The target is the competence protein from Budvicia aquatica.

Target sequence: MRMLKVFIAYDVNDKIISAKQHQSNSQQSYFCLSCDSPLIWRNNALNEPWFSHELSGAPIEQLRGCTYYDPEVKSNERLAKLRNMAQTLAPVVSTRQWHCSWCGQTHTGVKHCPQCHTDIYCQPIQSDA

Starting binder: SSSSSSASELLKIALELFDREFARLQKAIEENGGDDSKEAWRRYRREFEALAQEFQPFLPYDD

Predicted structure:
Amino acid sequence: MRMLKVFIAYDVNDKIISAKQHQSNSQQSYFCLSCDSPLIWRNNALNEPWFSHELSGAPIEQLRGCTYYDPEVKSNERLAKLRNMAQTLAPVVSTRQWHCSWCGQTHTGVKHCPQCHTDIYCQPIQSDA
Amino acid sequence: SSSSSSASELLKIALELFDREFARLQKAIEENGGDDSKEAWRRYRREFEALAQEFQPFLPYDD
Repeated sequence: MRMLKVFIAYDVNDKIISAKQHQSNSQQSYFCLSCDSPLIWRNNALNEPWFSHELSGAPIEQLRGCTYYDPEVKSNERLAKLRNMAQTLAPVVSTRQWHCSWCGQTHTGVKHCPQCHTDIYCQPIQSDA
Repeated sequence: SSSSSSASELLKIALELFDREFARLQKAIEENGGDDSKEAWRRYRREFEALAQEFQPFLPYDD
């Protein structure tokens, strides 16, 4: 199971902190803003801190719903959703027909003559037939 | 001499922008209700979640 590195957390007082704001004193309990599961503060030799999900500290169902859960598992659903939204918008634009009064050509799509490279001569055509 | 560190540079830039916006939100809490109140922090939690989600696509795996 893979999670992303996290750079924001909340503490027992609901205070929201960044990983760089961790105080080196004791009694630091941190939780994920997305799934509320426990986080562990970590640092590296270059002083680049982050929060890690404590994987043994939360049910898999709680982690699977987290915004930081493995994006490769989520990516196909997210891309399919964006493609579906784009297709919903594209048919409206792609079904509109235009007649350019300068060159006489008809085209489908945006109000922009591909021959004249201008909008000002494009006239809408009845598209319900 | 390869520039394969370009993904690392994008992450560094993203985290610097995140830190700046994070500090701006913290200052807003201080100015609008005090930063020691649980109610103030809970009121702004959605803004912090939204900020974190904008930077989520740039985050590396926690290996």

Every structure and binding effect here is a computed prediction, not a measurement.

With the starting binder as the parent, A52L+Q56L+Y61H gives a predicted loss. Both leucines rest against target T67, but the hydrogen bond from binder Q56 to its backbone is gone. H61 still hydrogen-bonds to target D70 and adds bonds to R2 and S75, yet loses the tyrosine's packing on L4 and P71. The binder also shifts, so the cause is hard to isolate.

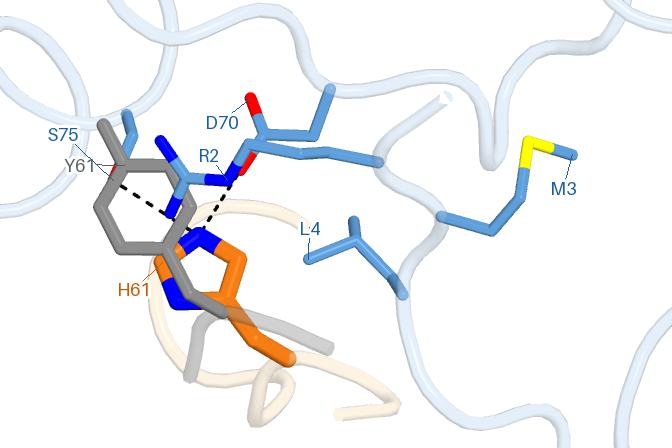
Y61H near target R2, L4, D70 and S75, with the old side chain gray, the new one orange and target residues blue. Throughout, dashed lines are the polar contacts of just the one model drawn; some don't hold up in repeat predictions, and the text doesn't count them.

L15A+F18Y+F48Y is a much poorer predicted binder. Binder L15 and F18 both cover target F7 in the parent, whereas A15 lets go and Y18 only grazes it. In a shifted pose, Y48 keeps target I8 but trades I16 for L33. Stripping nonpolar contact from F7 plausibly contributes.

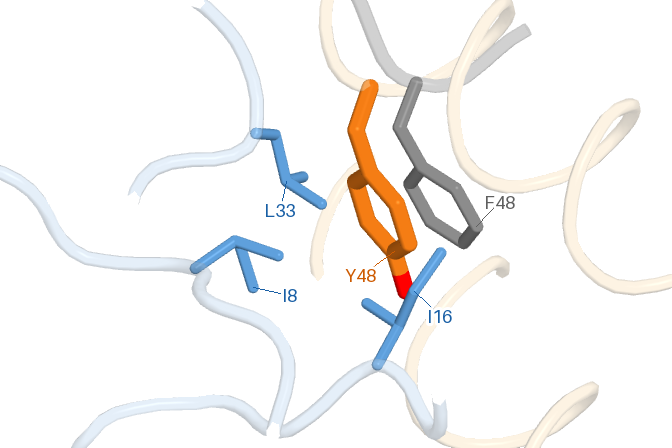
F48Y beside target I8, I16 and L33.

The calculation strongly disfavors F22V+W41R+L59Q. Binder F22 spans target I8, I16, I17, S18 and Q21, while valine reaches only I8. R41 forms a salt bridge with target D14 but gives up the tryptophan's packing on K15 and I16. Q59 keeps the leucine's neighbors, although a polar amide probably suits them less.

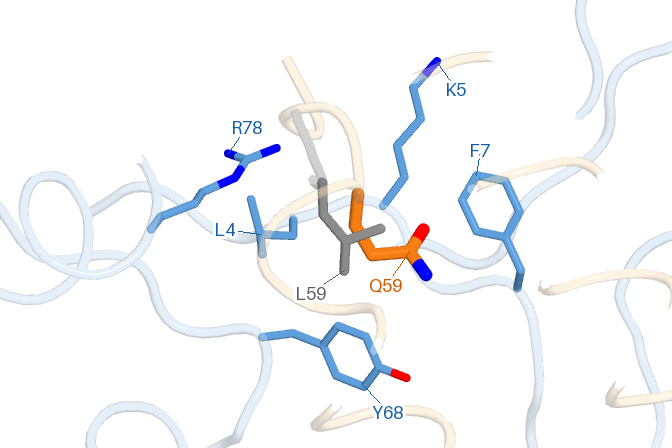
L59Q among target L4, F7 and Y68.

W41L+Q53D+Y61L brings a large predicted loss. L41 still lies against target D14 and I16, and position 53 hardly reaches target T67 either way. The clearer change is at binder 61, where leucine retains only target R2 and cannot hydrogen-bond to D70. The pose moves as well.

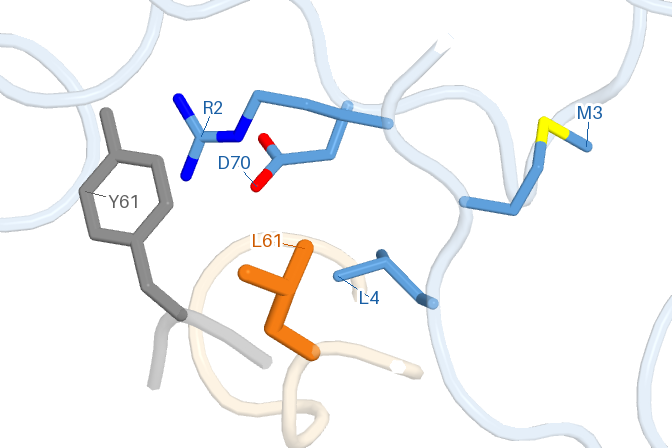
Y61L with target R2, L4 and D70.

F22L+W41F+L59I is predicted to destabilize the complex. The broad footprint of binder F22 shrinks to a brush with target S18, F41 exchanges target K15 for Y10, and I59 loses target F7. All three remain hydrophobic, so reduced coverage may be the cost in this parent.

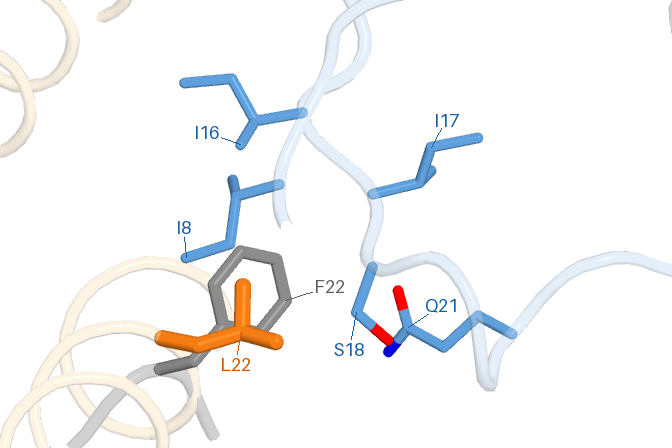
F22L facing target I8, I16, S18 and Q21.

By the model, F48Y+E49Y+Y61E is far less likely to bind. No reliable complex emerges, leaving only the old contacts to reason from. Y48 adds a hydroxyl where phenylalanine meets target I8 and I16, Y49 adds bulk by target L33, and E61 would put a negative charge beside target D70.

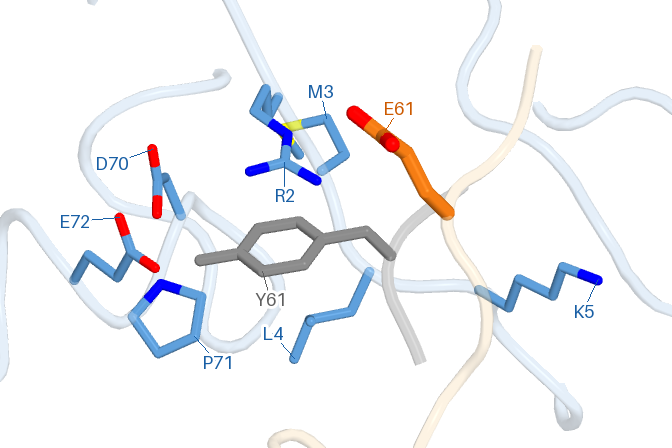
Y61E overlaid on the parent's pose, near target R2, D70 and P71.

S2P+A14M+L25Y gives a predicted gain and becomes the parent. None of these first-helix positions previously holds a steady contact. Now M14 reaches target F7, while Y25 lies against target I16 and hydrogen-bonds to its backbone, which a leucine side chain cannot do. Binder P2 stays off the interface, so the other two replacements are the likelier contributors, though neither is tested alone.

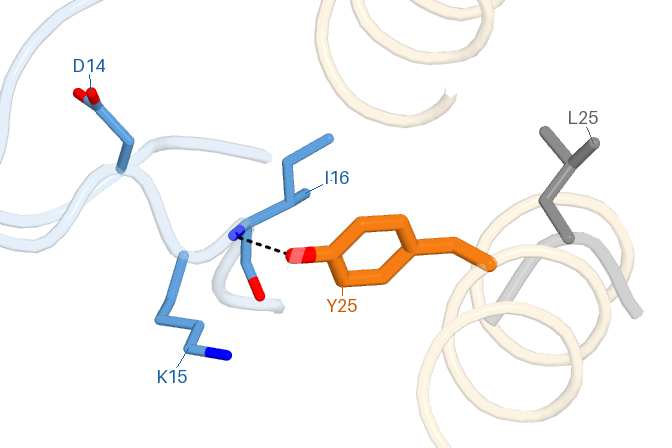
L25Y alongside target D14, K15 and I16.

Against this new parent, Q26A+F48L+L59Q is strongly disfavored by the calculation. The variant cannot be placed with confidence. Binder Q26 has little contact to lose, but F48 sits on target I8, I16 and L33, and L59 on target L4, F7 and Y68. Shrinking one hydrophobic anchor while making another polar could explain the result.

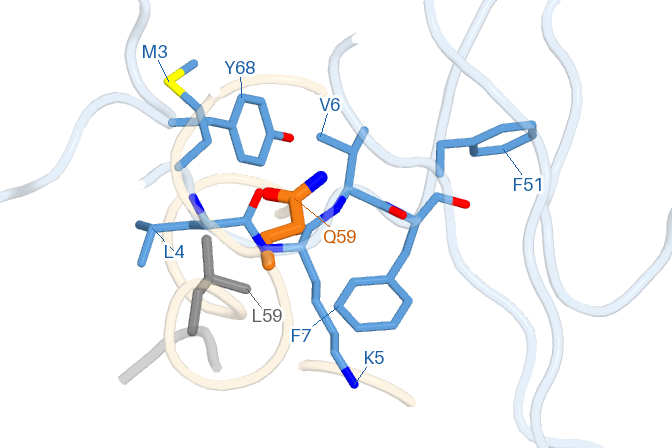
L59Q overlaid on the parent's pose, near target L4, F7 and Y68.

F22A+Q53E+F58L is predicted to destabilize the complex greatly. A22 retains only target I16 from the ring's wide patch, and binder Y25 loses its backbone hydrogen bond. Position 53 still touches target T67, and 58 has no steady contact before or after, which points toward the space left at 22.

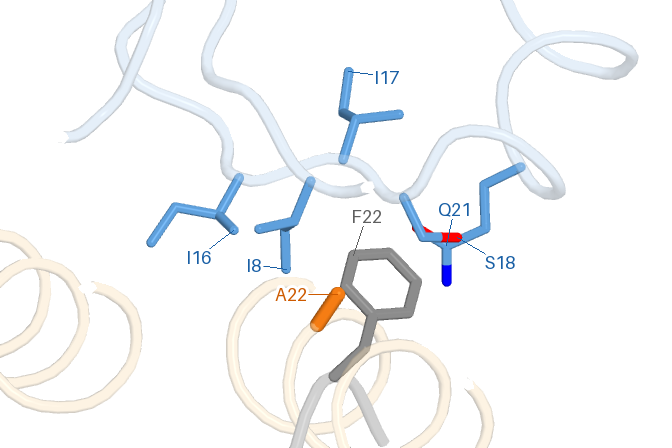
F22A opposite target I8, I16, S18 and Q21.

Q53Y+Y61M+D63Q is a poorer predicted binder. Y53 stays on target T67. In the binder's tail, M61 touches target R2 and D70 but loses L4, P71 and the hydrogen bond to D70, while neutral Q63 drops the salt bridge with R2. A looser tail is a reasonable reading, although binder M14 also leaves target F7.

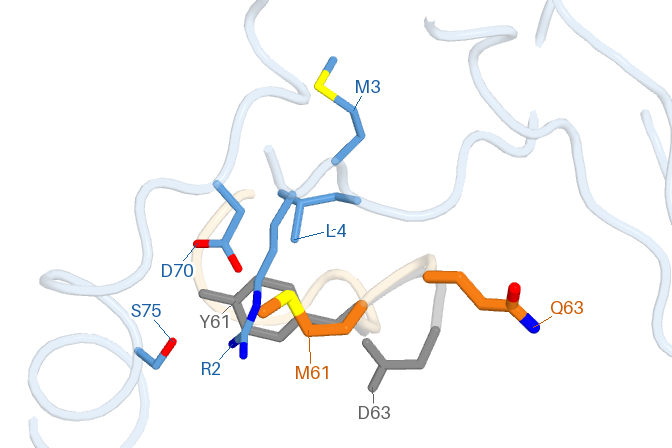
Y61M+D63Q near target R2, L4 and D70.

Applied to the current parent, F22L+W41F+L59I is favored by the calculation and is carried forward. L22 covers less than phenylalanine but holds target I16 and S18, and F41 preserves the tryptophan's contacts with target Y10, D14, I16 and L33. I59 keeps only target L4, while binder F18 picks up target F7.

The same replacements are a predicted loss in the starting binder. Perhaps M14 and Y25 now support the F7 and I16 patches enough for smaller neighbors to fit well, but the contacts alone do not explain the gain.

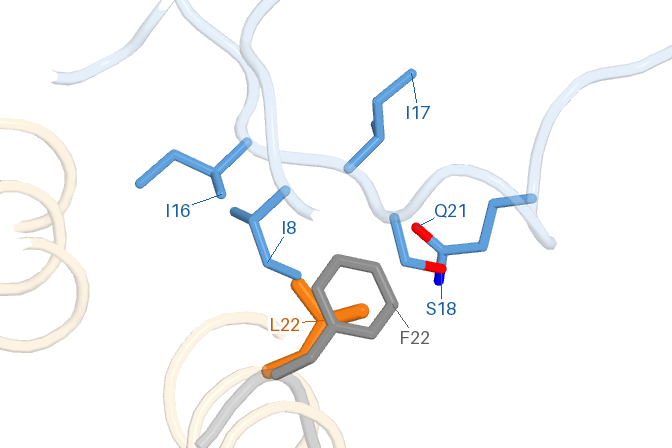
F22L with target I8, I16, S18 and Q21.

K38E+Q53E+D63N leaves predicted binding about unchanged, so the parent stays. Binder 38 is off the interface, and E53 meets target T67 as glutamine does. N63 loses the salt bridge to target R2, suggesting that this pair at the chain's end contributes little.

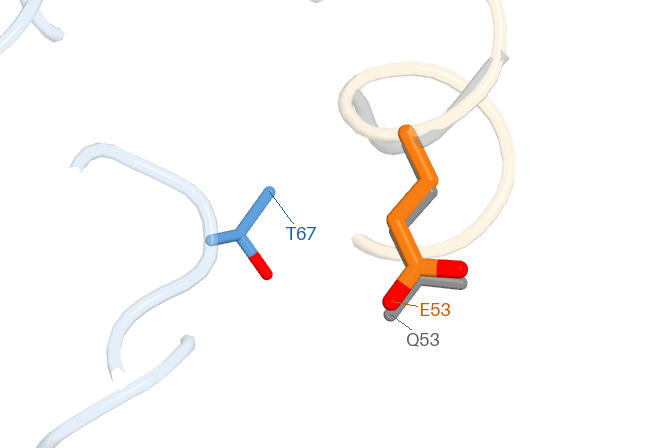
Q53E next to target T67.

R45W+E49L+Y61Q makes binding much less likely, by the model, and yields no dependable pose. In the parent, R45 pairs with target D36 and bonds to the L33 backbone, while E49 hydrogen-bonds to target S34 and T67. Tryptophan and leucine cannot reproduce that polar network, and Q61 lacks the ring that lies on target L4 and P71.

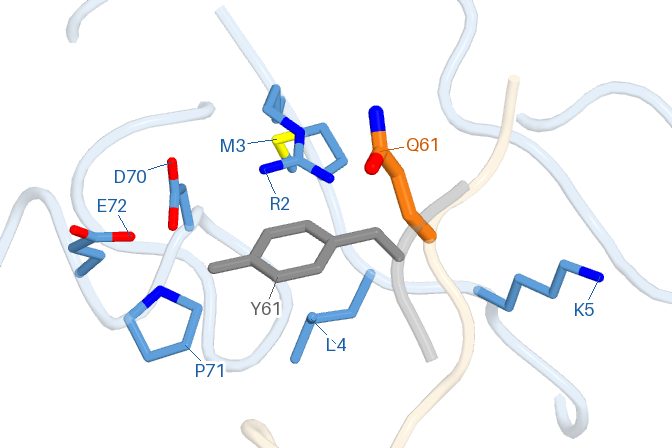
Y61Q overlaid on the parent's pose, near target R2, L4, D70 and P71.

For L15Y+I59L+P60K, the predicted loss is large. The contacts say little about why: Y15 still meets target F7, L59 meets L4, and K60 keeps the backbone hydrogen bond to K5. Binder F18 does lose target F7, and removing proline may make the tail more flexible and costlier to order.

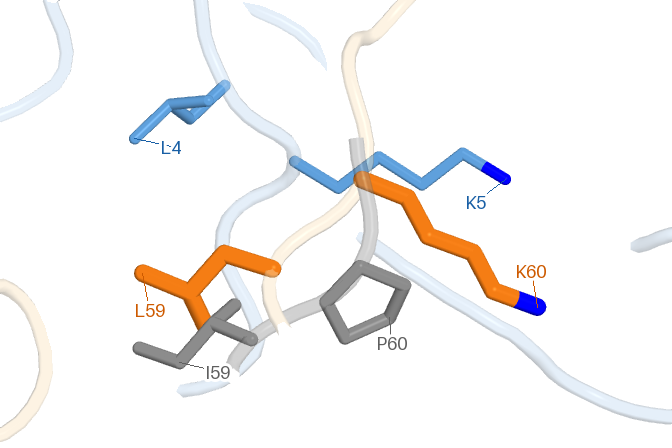
I59L+P60K beside target L4 and K5.

L15W+Y25V+Q56S is a far poorer predicted binder. W15 keeps target F7 and extends to K20 and P49, but V25 loses both the packing and the hydrogen bond at target I16. The short S56 no longer bonds to the backbone of target T67, and binder E49 also loses its bond to T67.

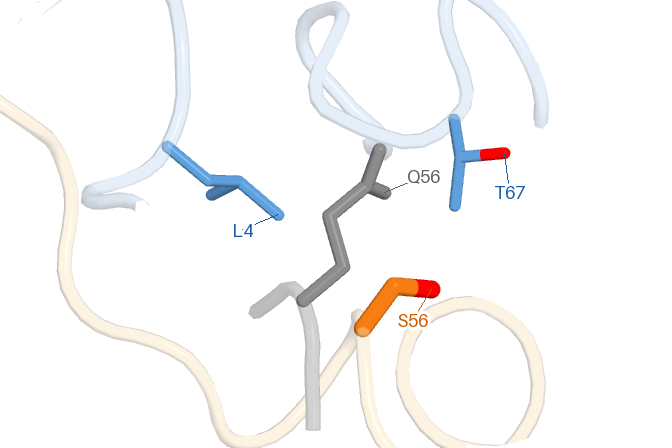
Q56S near target L4 and T67.

L15F+F41Y+Q56S is roughly neutral in the calculation and is not adopted. F15 stays on target F7, and Y41 retains target Y10, D14 and I16 while losing L33. S56 again gives up its hydrogen bond, so that bond looks dispensable. This suggests Y25V or the bulky L15W as the source of the previous variant's loss.

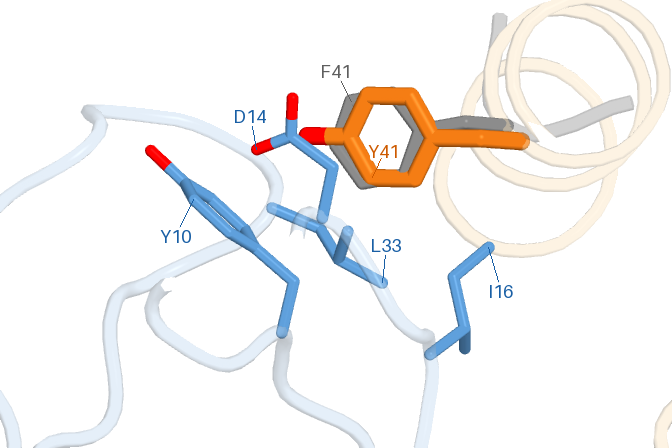
F41Y among target Y10, D14, I16 and L33.

The calculation disfavors L15V+Q56R+Y61N. V15 falls away from target F7, while R56 bonds to the target backbone at Y69 as well as T67, and the binder repositions. N61 keeps a hydrogen bond to target D70 but none of the tyrosine's packing, hinting that this bond alone is not enough.

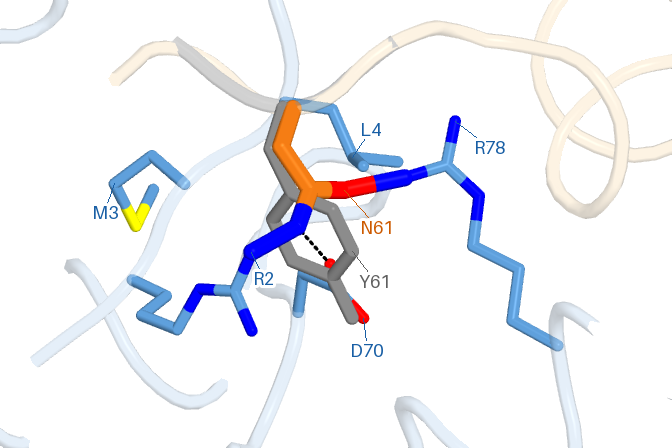
Y61N with target R2, L4, D70 and R78.

The best predicted binder overall carries S2P+A14M+L25Y and F22L+W41F+L59I, and its interface is modelled with confidence.

Final binder: SPSSSSASELLKIMLELFDRELARYQKAIEENGGDDSKEAFRRYRREFEALAQEFQPFIPYDD

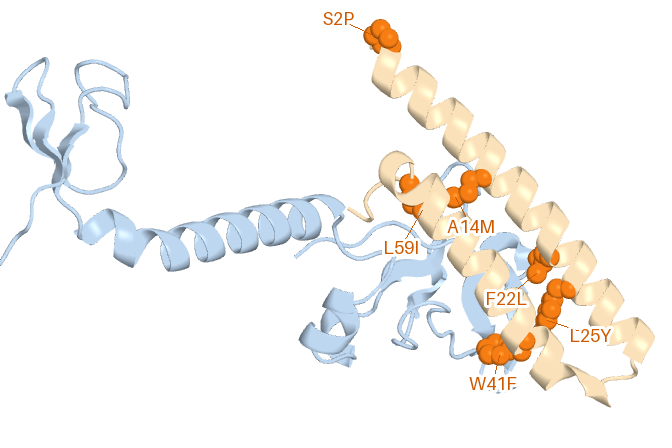
The final complex, with the target pale blue, the binder pale orange and side chains that differ from the start as orange spheres.

The predictions favor a binder that covers target F7, I8, I16 and L33 with hydrophobic side chains. On the first helix, that means M14, leucine or phenylalanine at 15, and F18 around F7, with Y25 supplying both packing and a hydrogen bond at I16. On the second, it means F48 and an aromatic residue at 41. Leucine at 22 is favored along with F41 and I59, but only in the background containing M14 and Y25.

Around that core, the predictions favor keeping binder R45 against target D36, E49 against target S34 and T67, and a tail in which P60 and D62 pair with the target backbone while Y61 offers a ring and a bond to target D70. The polar contacts of binder Q56 and D63 appear more expendable.

Variants that put alanine or valine at 15 or 22, valine at 25, glutamine at 59, or another residue in place of F48, P60 or Y61 are all predicted losses. These are the changes to avoid, bearing in mind that each is tested only alongside other replacements.